A tyrosine on a loop of the target, a Staphylococcus pathogenicity island protein, marked one side of the binding site. The rest of the site took in a helix with its exposed end, a short strand and an acidic loop. The binder was a helical minibinder of 87 residues.

Target sequence: MKQQNKKEVQELPEEHRHVLNEIINAPNKHITRDKLVMKLGKPQSYTRTINAIISELILKYGYIIGSTRRNGYYLCESNEDIDKAIYTLQSLNGGIFRRIEVLKKAKQNK

Starting binder sequence: QRLTESELLELALALTRVRRRIQREFRRELASGEISEATYRRFRDALDDAYIPAYETIREGADSPGASDAFRALRRVHRRARREISQ

All structures were computed, and every effect described here rests on a model's assessment of the interface, not on a measurement.

The binder's second helix lay against that tyrosine, target Y63, and reached target R17, L20 and N25. Its first helix ran from target I82 past E77 to I24 and P27. Each design was made from the best one so far, called the working design, and compared with it.

## Design 1: L13->Y

For this binder, L13->Y was predicted to hinder binding severely. The leucine, on the first helix, had packed against target C76, E77, S78 and I82. Tyrosine gained a hydrogen bond to target N79 but lost I82, while binder E10 lost its own bond to N79. The ring probably fitted this patch less well than a compact aliphatic side chain. The mutation was dropped.

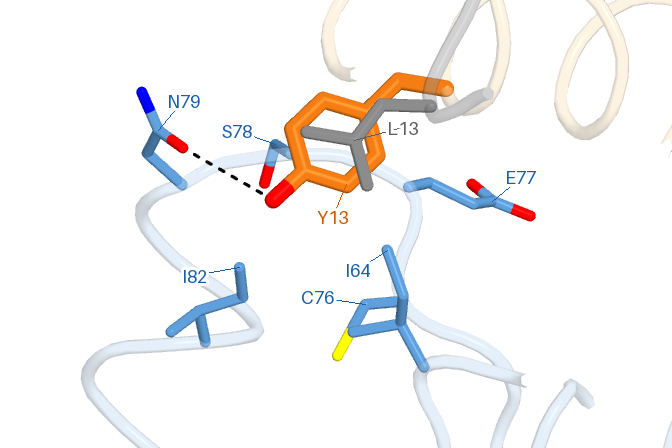
L13->Y beside target C76, E77, S78, N79 and I82, with the old side chain gray, the new one orange and target residues blue. Throughout, dashed lines are the polar contacts of just the one model drawn; a bond that most other predictions lack is treated as absent in the text.

## Design 2: R19->K

Introducing R19->K gave essentially no shift in predicted binding. Like arginine, lysine on this first-helix position packed on target I24 and hydrogen-bonded to its backbone. It also bonded to target N25, but binder Q23 lost its bonds to I24 and N25. These and other nearby changes seemed to balance out, and R19 stayed.

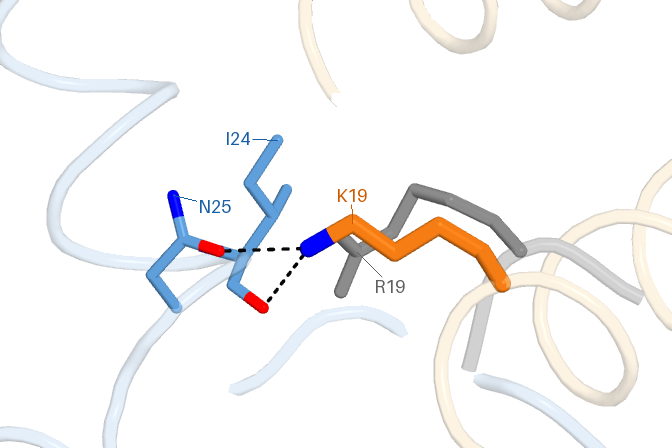
R19->K beside target I24 and N25.

## Design 3: E60->R

For E60->R, the computed verdict on binding was neutral. The glutamate, late in the second helix, had only grazed target E8, V9 and Q10. Arginine rested against V9 but made no hydrogen bond or salt bridge, so reversing the charge apparently bought little. The working design was unchanged.

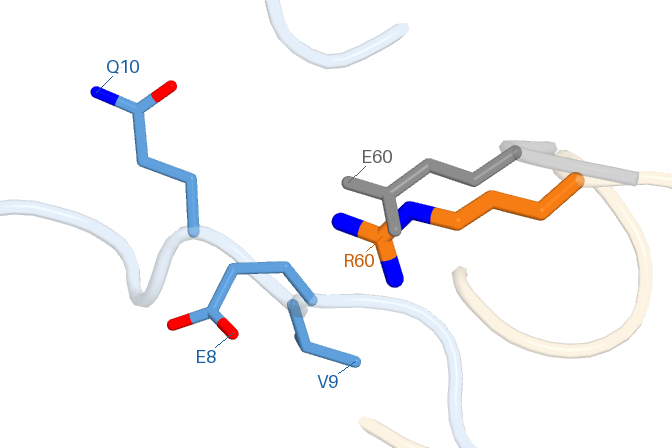
E60->R beside target E8, V9 and Q10.

## Design 4: A46->E and E56->Q

Together, A46->E and E56->Q left the binder's predicted hold on the target tighter. Both lay on the second helix, where position 46 had no lasting target contact before or after. E56 had packed on target V9 and Y63 and hydrogen-bonded to Y63. Glutamine kept the Y63 contacts, eased off V9 and bonded to the backbone of target Q10.

An amide can donate hydrogen bonds that a carboxylate cannot, which made Q56 the likelier contributor, though neither mutation was tested alone. Both entered the working design.

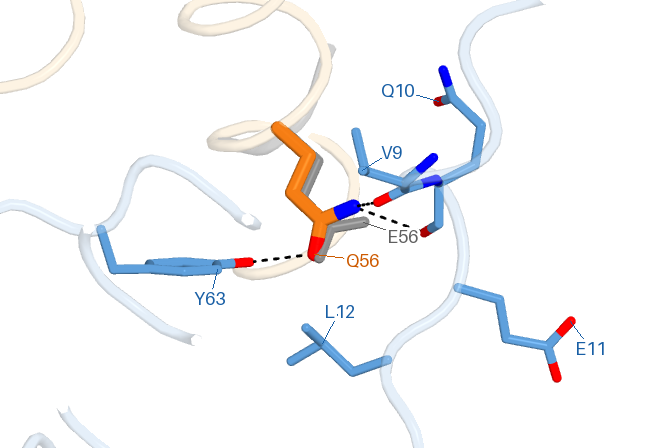
E56->Q beside target V9, Q10, L12 and Y63.

## Design 5: Y55->L

Y55->L was predicted to weaken binding greatly. The tyrosine, on the second helix, had packed on target Y63 and hydrogen-bonded to the backbone of target I64. Leucine still touched Y63 but could not make that bond. The loss of the hydroxyl, the ring or both probably explained the fall, and Y55 was kept.

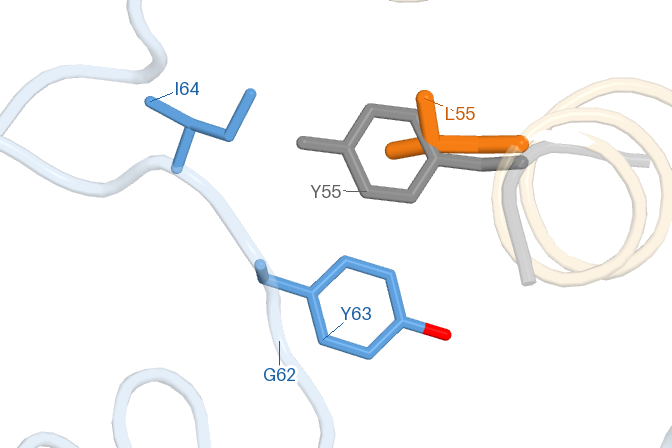
Y55->L beside target G62, Y63 and I64.

## Design 6: E10->Q and R59->D

Introducing E10->Q and R59->D brought a steep decline in predicted binding. E10, on the first helix, had hydrogen-bonded to target N79, and R59, on the second, to the backbone of target G62. The model could not place this variant reliably, so its contacts were unknown and the blame could not be divided. Neither mutation was retained.

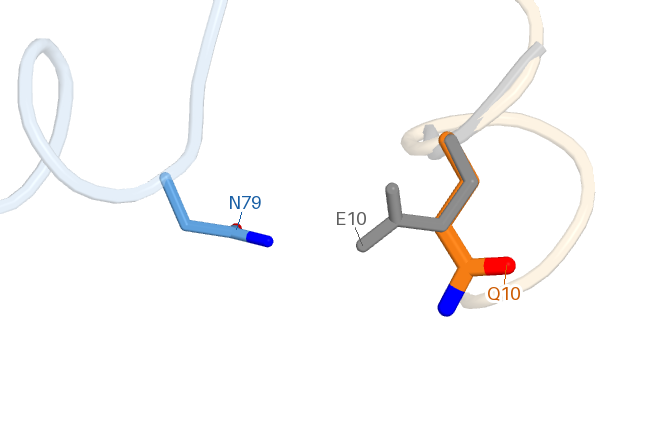
E10->Q near target N79, with the variant laid onto the working design's pose.

## Design 7: I52->A

The predicted verdict on I52->A was strongly unfavorable. This second-helix isoleucine had packed against target R17 and L20, with its backbone hydrogen-bonded to target Y63. The alanine variant had no dependable bound arrangement. A methyl group was presumably too small to fill this hydrophobic spot in the middle of the interface, and I52 stayed.

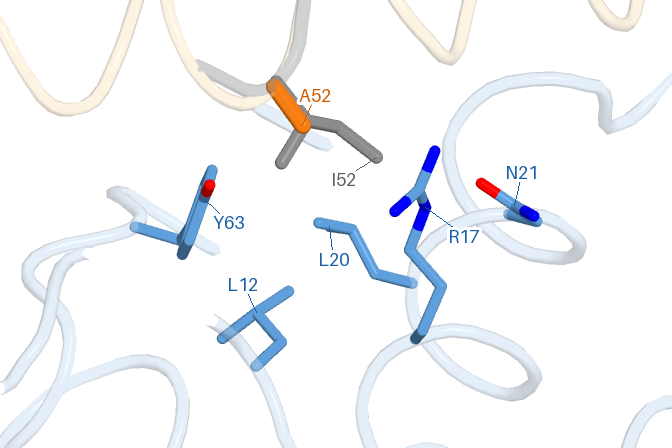
I52->A near target R17, L20 and Y63, with the variant laid onto the working design's pose.

## Design 8: L13->R

L13->R left the modelled hold far looser than the working design's. Arginine kept leucine's contacts with target E77 and I82 but lost C76 and S78, and it formed no salt bridge with E77. Binder L9 also came off I82, and binder E10 off target N79. As with tyrosine, a larger, more polar side chain seemed to unsettle this end of the helix. Leucine remained.

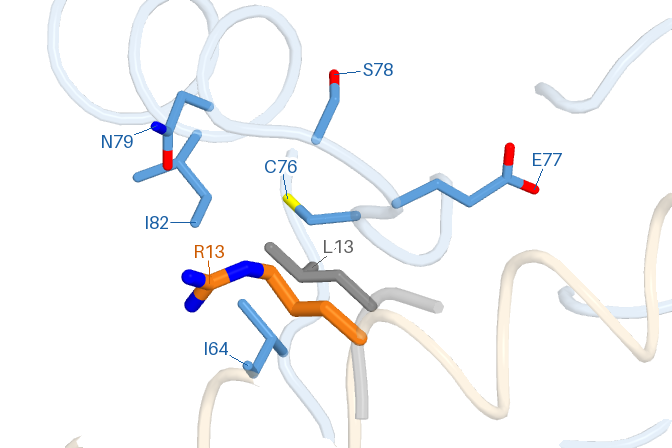
L13->R beside target C76, E77, S78 and I82.

## Design 9: Q56->D

For this binder, Q56->D was expected to hinder binding badly. Aspartate kept the hydrogen bond to target Y63 but lost glutamine's packing on that ring and its bond to the target Q10 backbone. The starting design had accommodated glutamate here, so shorter reach probably mattered beyond the return of negative charge. Q56 was kept.

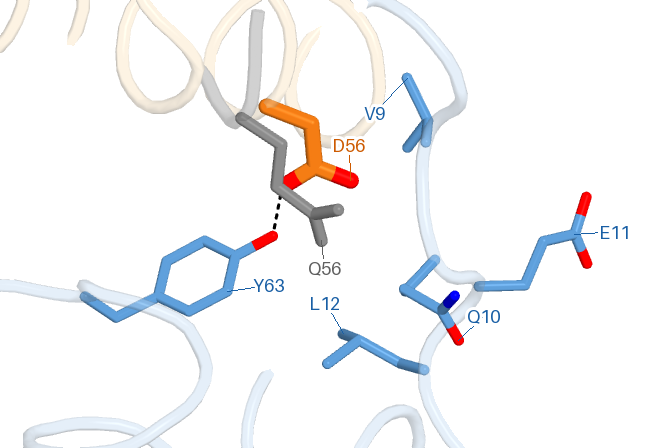
Q56->D beside target V9, Q10 and Y63.

## Design 10: T16->K and Y51->W

With T16->K and Y51->W came a large decline in computed binding. T16, on the first helix, had packed on target L75 and E77, and Y51, on the second, on target I24 and L75. The variant's placement was too uncertain to show new contacts. Larger side chains may have crowded the space around L75, but either mutation could have been responsible. Both were discarded.

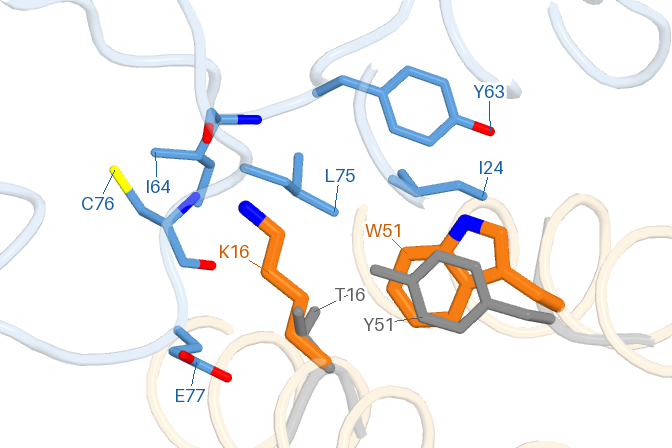
T16->K and Y51->W near target I24, L75 and E77, with the variant laid onto the working design's pose.

## Design 11: R59->E

For R59->E, the modelled verdict was heavily unfavorable. Arginine had bonded to the target G62 backbone, and with glutamate the model again found no trustworthy binding mode. A carboxylate cannot donate a hydrogen bond to a backbone carbonyl, a plausible cause. This suggested that the acid at position 59 could have been enough to account for design 6, leaving the effect of E10->Q unknown. R59 stayed.

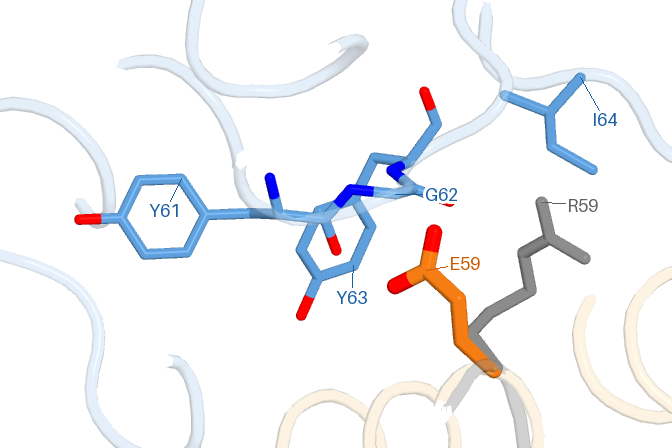
R59->E near target G62, Y63 and I64, with the variant laid onto the working design's pose.

## Design 12: E60->K

E60->K tightened the binder's predicted hold. Glutamate had by now been resting on target V9, whereas lysine packed against target E8 and hydrogen-bonded to its backbone. Since arginine had made no difference in design 3, albeit before Q56 was present, this particular contact was a better explanation than positive charge alone. K60 joined the working design.

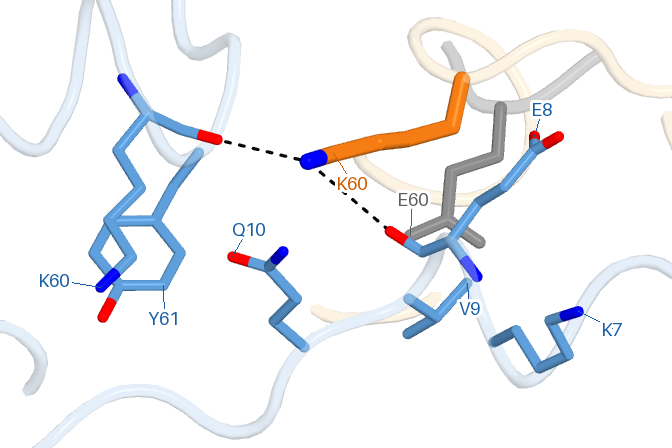
E60->K beside target E8, V9 and Q10.

## Design 13: R19->E and D63->I

The pair R19->E and D63->I was predicted to be binding-neutral. Glutamate only brushed target I24, giving up arginine's packing there and its hydrogen bonds to the I24 backbone and target N25. Binder position 63, in a loop, stayed clear of the target.

Binder T16 and Q23 also lost contacts, but binder R20 picked up bonds to the backbones of target I24 and A26, which may have compensated. Neither mutation was carried forward.

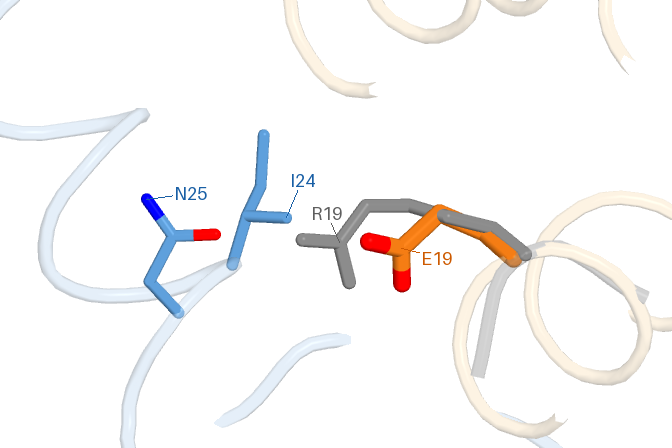
R19->E beside target I24 and N25.

## Design 14: D69->E

Introducing D69->E produced no real shift in computed binding. Neither acid, on the binder's third helix, made a persistent target contact, so the extra methylene presumably had nothing to act on. D69 remained.

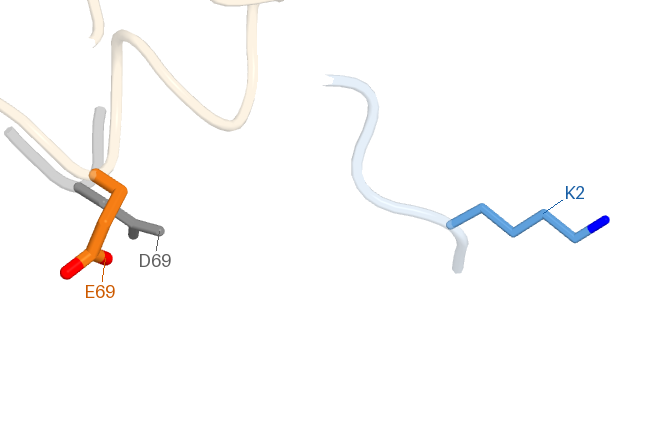
D69->E with target K2.

## Design 15: Y55->F and K60->N

The predicted verdict on Y55->F with K60->N was unfavorable. Phenylalanine packed on target G62, Y63 and I64 but lacked the hydroxyl for the I64 backbone bond. Asparagine lost lysine's contacts with target E8 and only skimmed K7 and V9. Binder Q56 also lost its bond to target Q10.

The decline was smaller than with leucine at 55, hinting that the ring itself had value, although the two mutations could not be separated. Both were dropped.

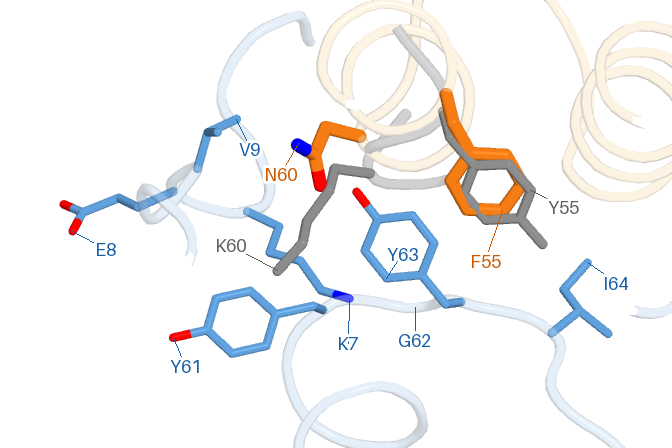
Y55->F and K60->N beside target E8, V9, G62, Y63 and I64.

## Design 16: R27->T and Q56->T

R27->T and Q56->T left the computed hold much looser. R27, on the first helix, had bonded to the backbones of target N25 and P27. Threonine there no longer engaged the target, and binder Q23 lost its bonds too. T56 kept only the hydrogen bond to target Y63, just as aspartate had. Lost reach was a plausible cause at either position, and neither mutation was kept.

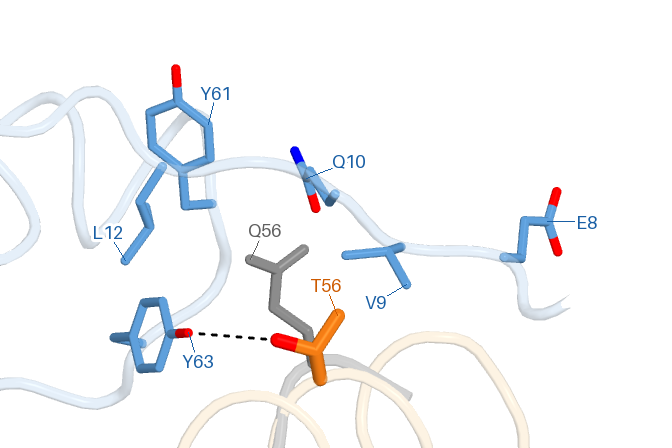
Q56->T beside target V9, Q10 and Y63.

## Design 17: L9->W and T57->Q

For this binder, L9->W with T57->Q was predicted to hinder binding sharply. L9, early in the first helix, had packed on target I82. Tryptophan lay against target I64 instead, and binder R59 lost its packing on I64. Position 57, on the second helix, only grazed target V9 in either form. The bulky indole was therefore the likelier cause, though it was not isolated. Both were set aside.

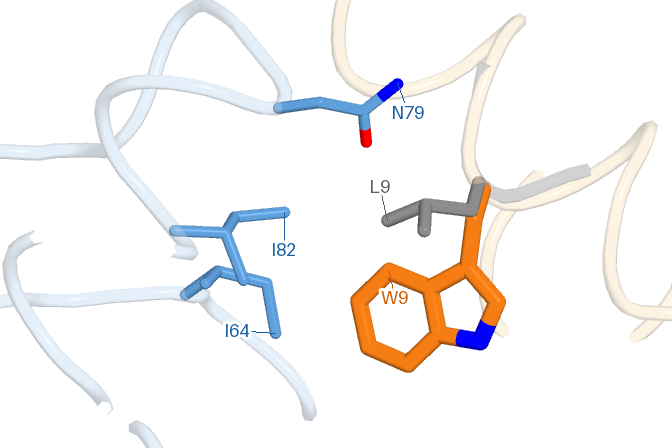
L9->W beside target I64, N79 and I82.

## Design 18: R20->Y

Introducing R20->Y brought a decline in predicted binding. This first-helix arginine had packed on target K29 and E77 and formed a salt bridge with E77. Tyrosine kept only the E77 packing, and binder Y51 lost contact with target I24. Removing the charge partner for E77 was the simplest explanation. R20 stayed.

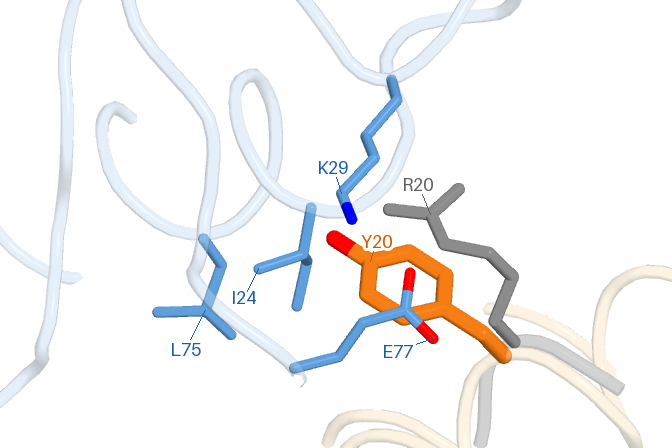
R20->Y beside target I24, K29 and E77.

## The final design and what the target wants

Design 12 was the best overall, carrying A46->E, E56->Q and E60->K. Its interface was modelled with confidence, and its predicted binding was far better than the starting design's.

Final binder sequence: QRLTESELLELALALTRVRRRIQREFRRELASGEISEATYRRFRDELDDAYIPAYQTIRKGADSPGASDAFRALRRVHRRARREISQ

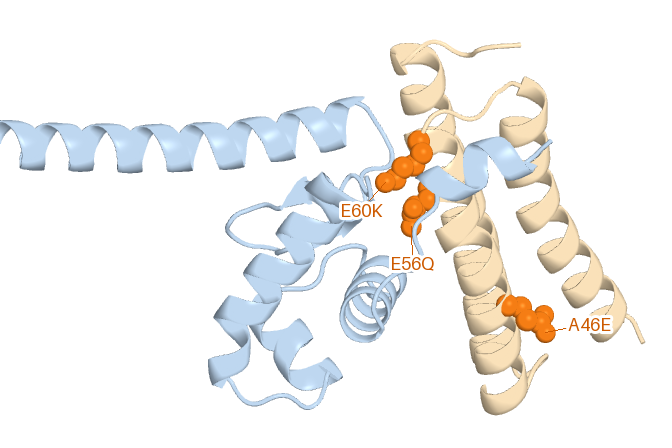
The final complex, with the target pale blue, the binder pale orange and the side chains that differ from the start as orange spheres.

On the binder's second helix, the predictions favored a substantial hydrophobic residue at 52 against target R17 and L20, and a tyrosine at 55 to pack on target Y63 and bond to the I64 backbone. Beyond these, they favored long hydrogen-bond donors facing exposed target backbone: binder Q56 to Q10, R59 to G62 and K60 to E8.

On the first helix, they favored leucine at 13 against target C76 to S78 and I82, and arginine at 20 to pair with target E77. Binder L9, E10, T16 and R27, like Y51 on the second helix, seemed worth keeping, but each was changed only alongside another mutation. Binder positions 19, 63 and 69 appeared tolerant of the replacements tried.

The predictions argued against large polar residues at binder position 13, trimming 52 or 55, short side chains at 56, an acid at 59 and giving up the salt bridge at 20.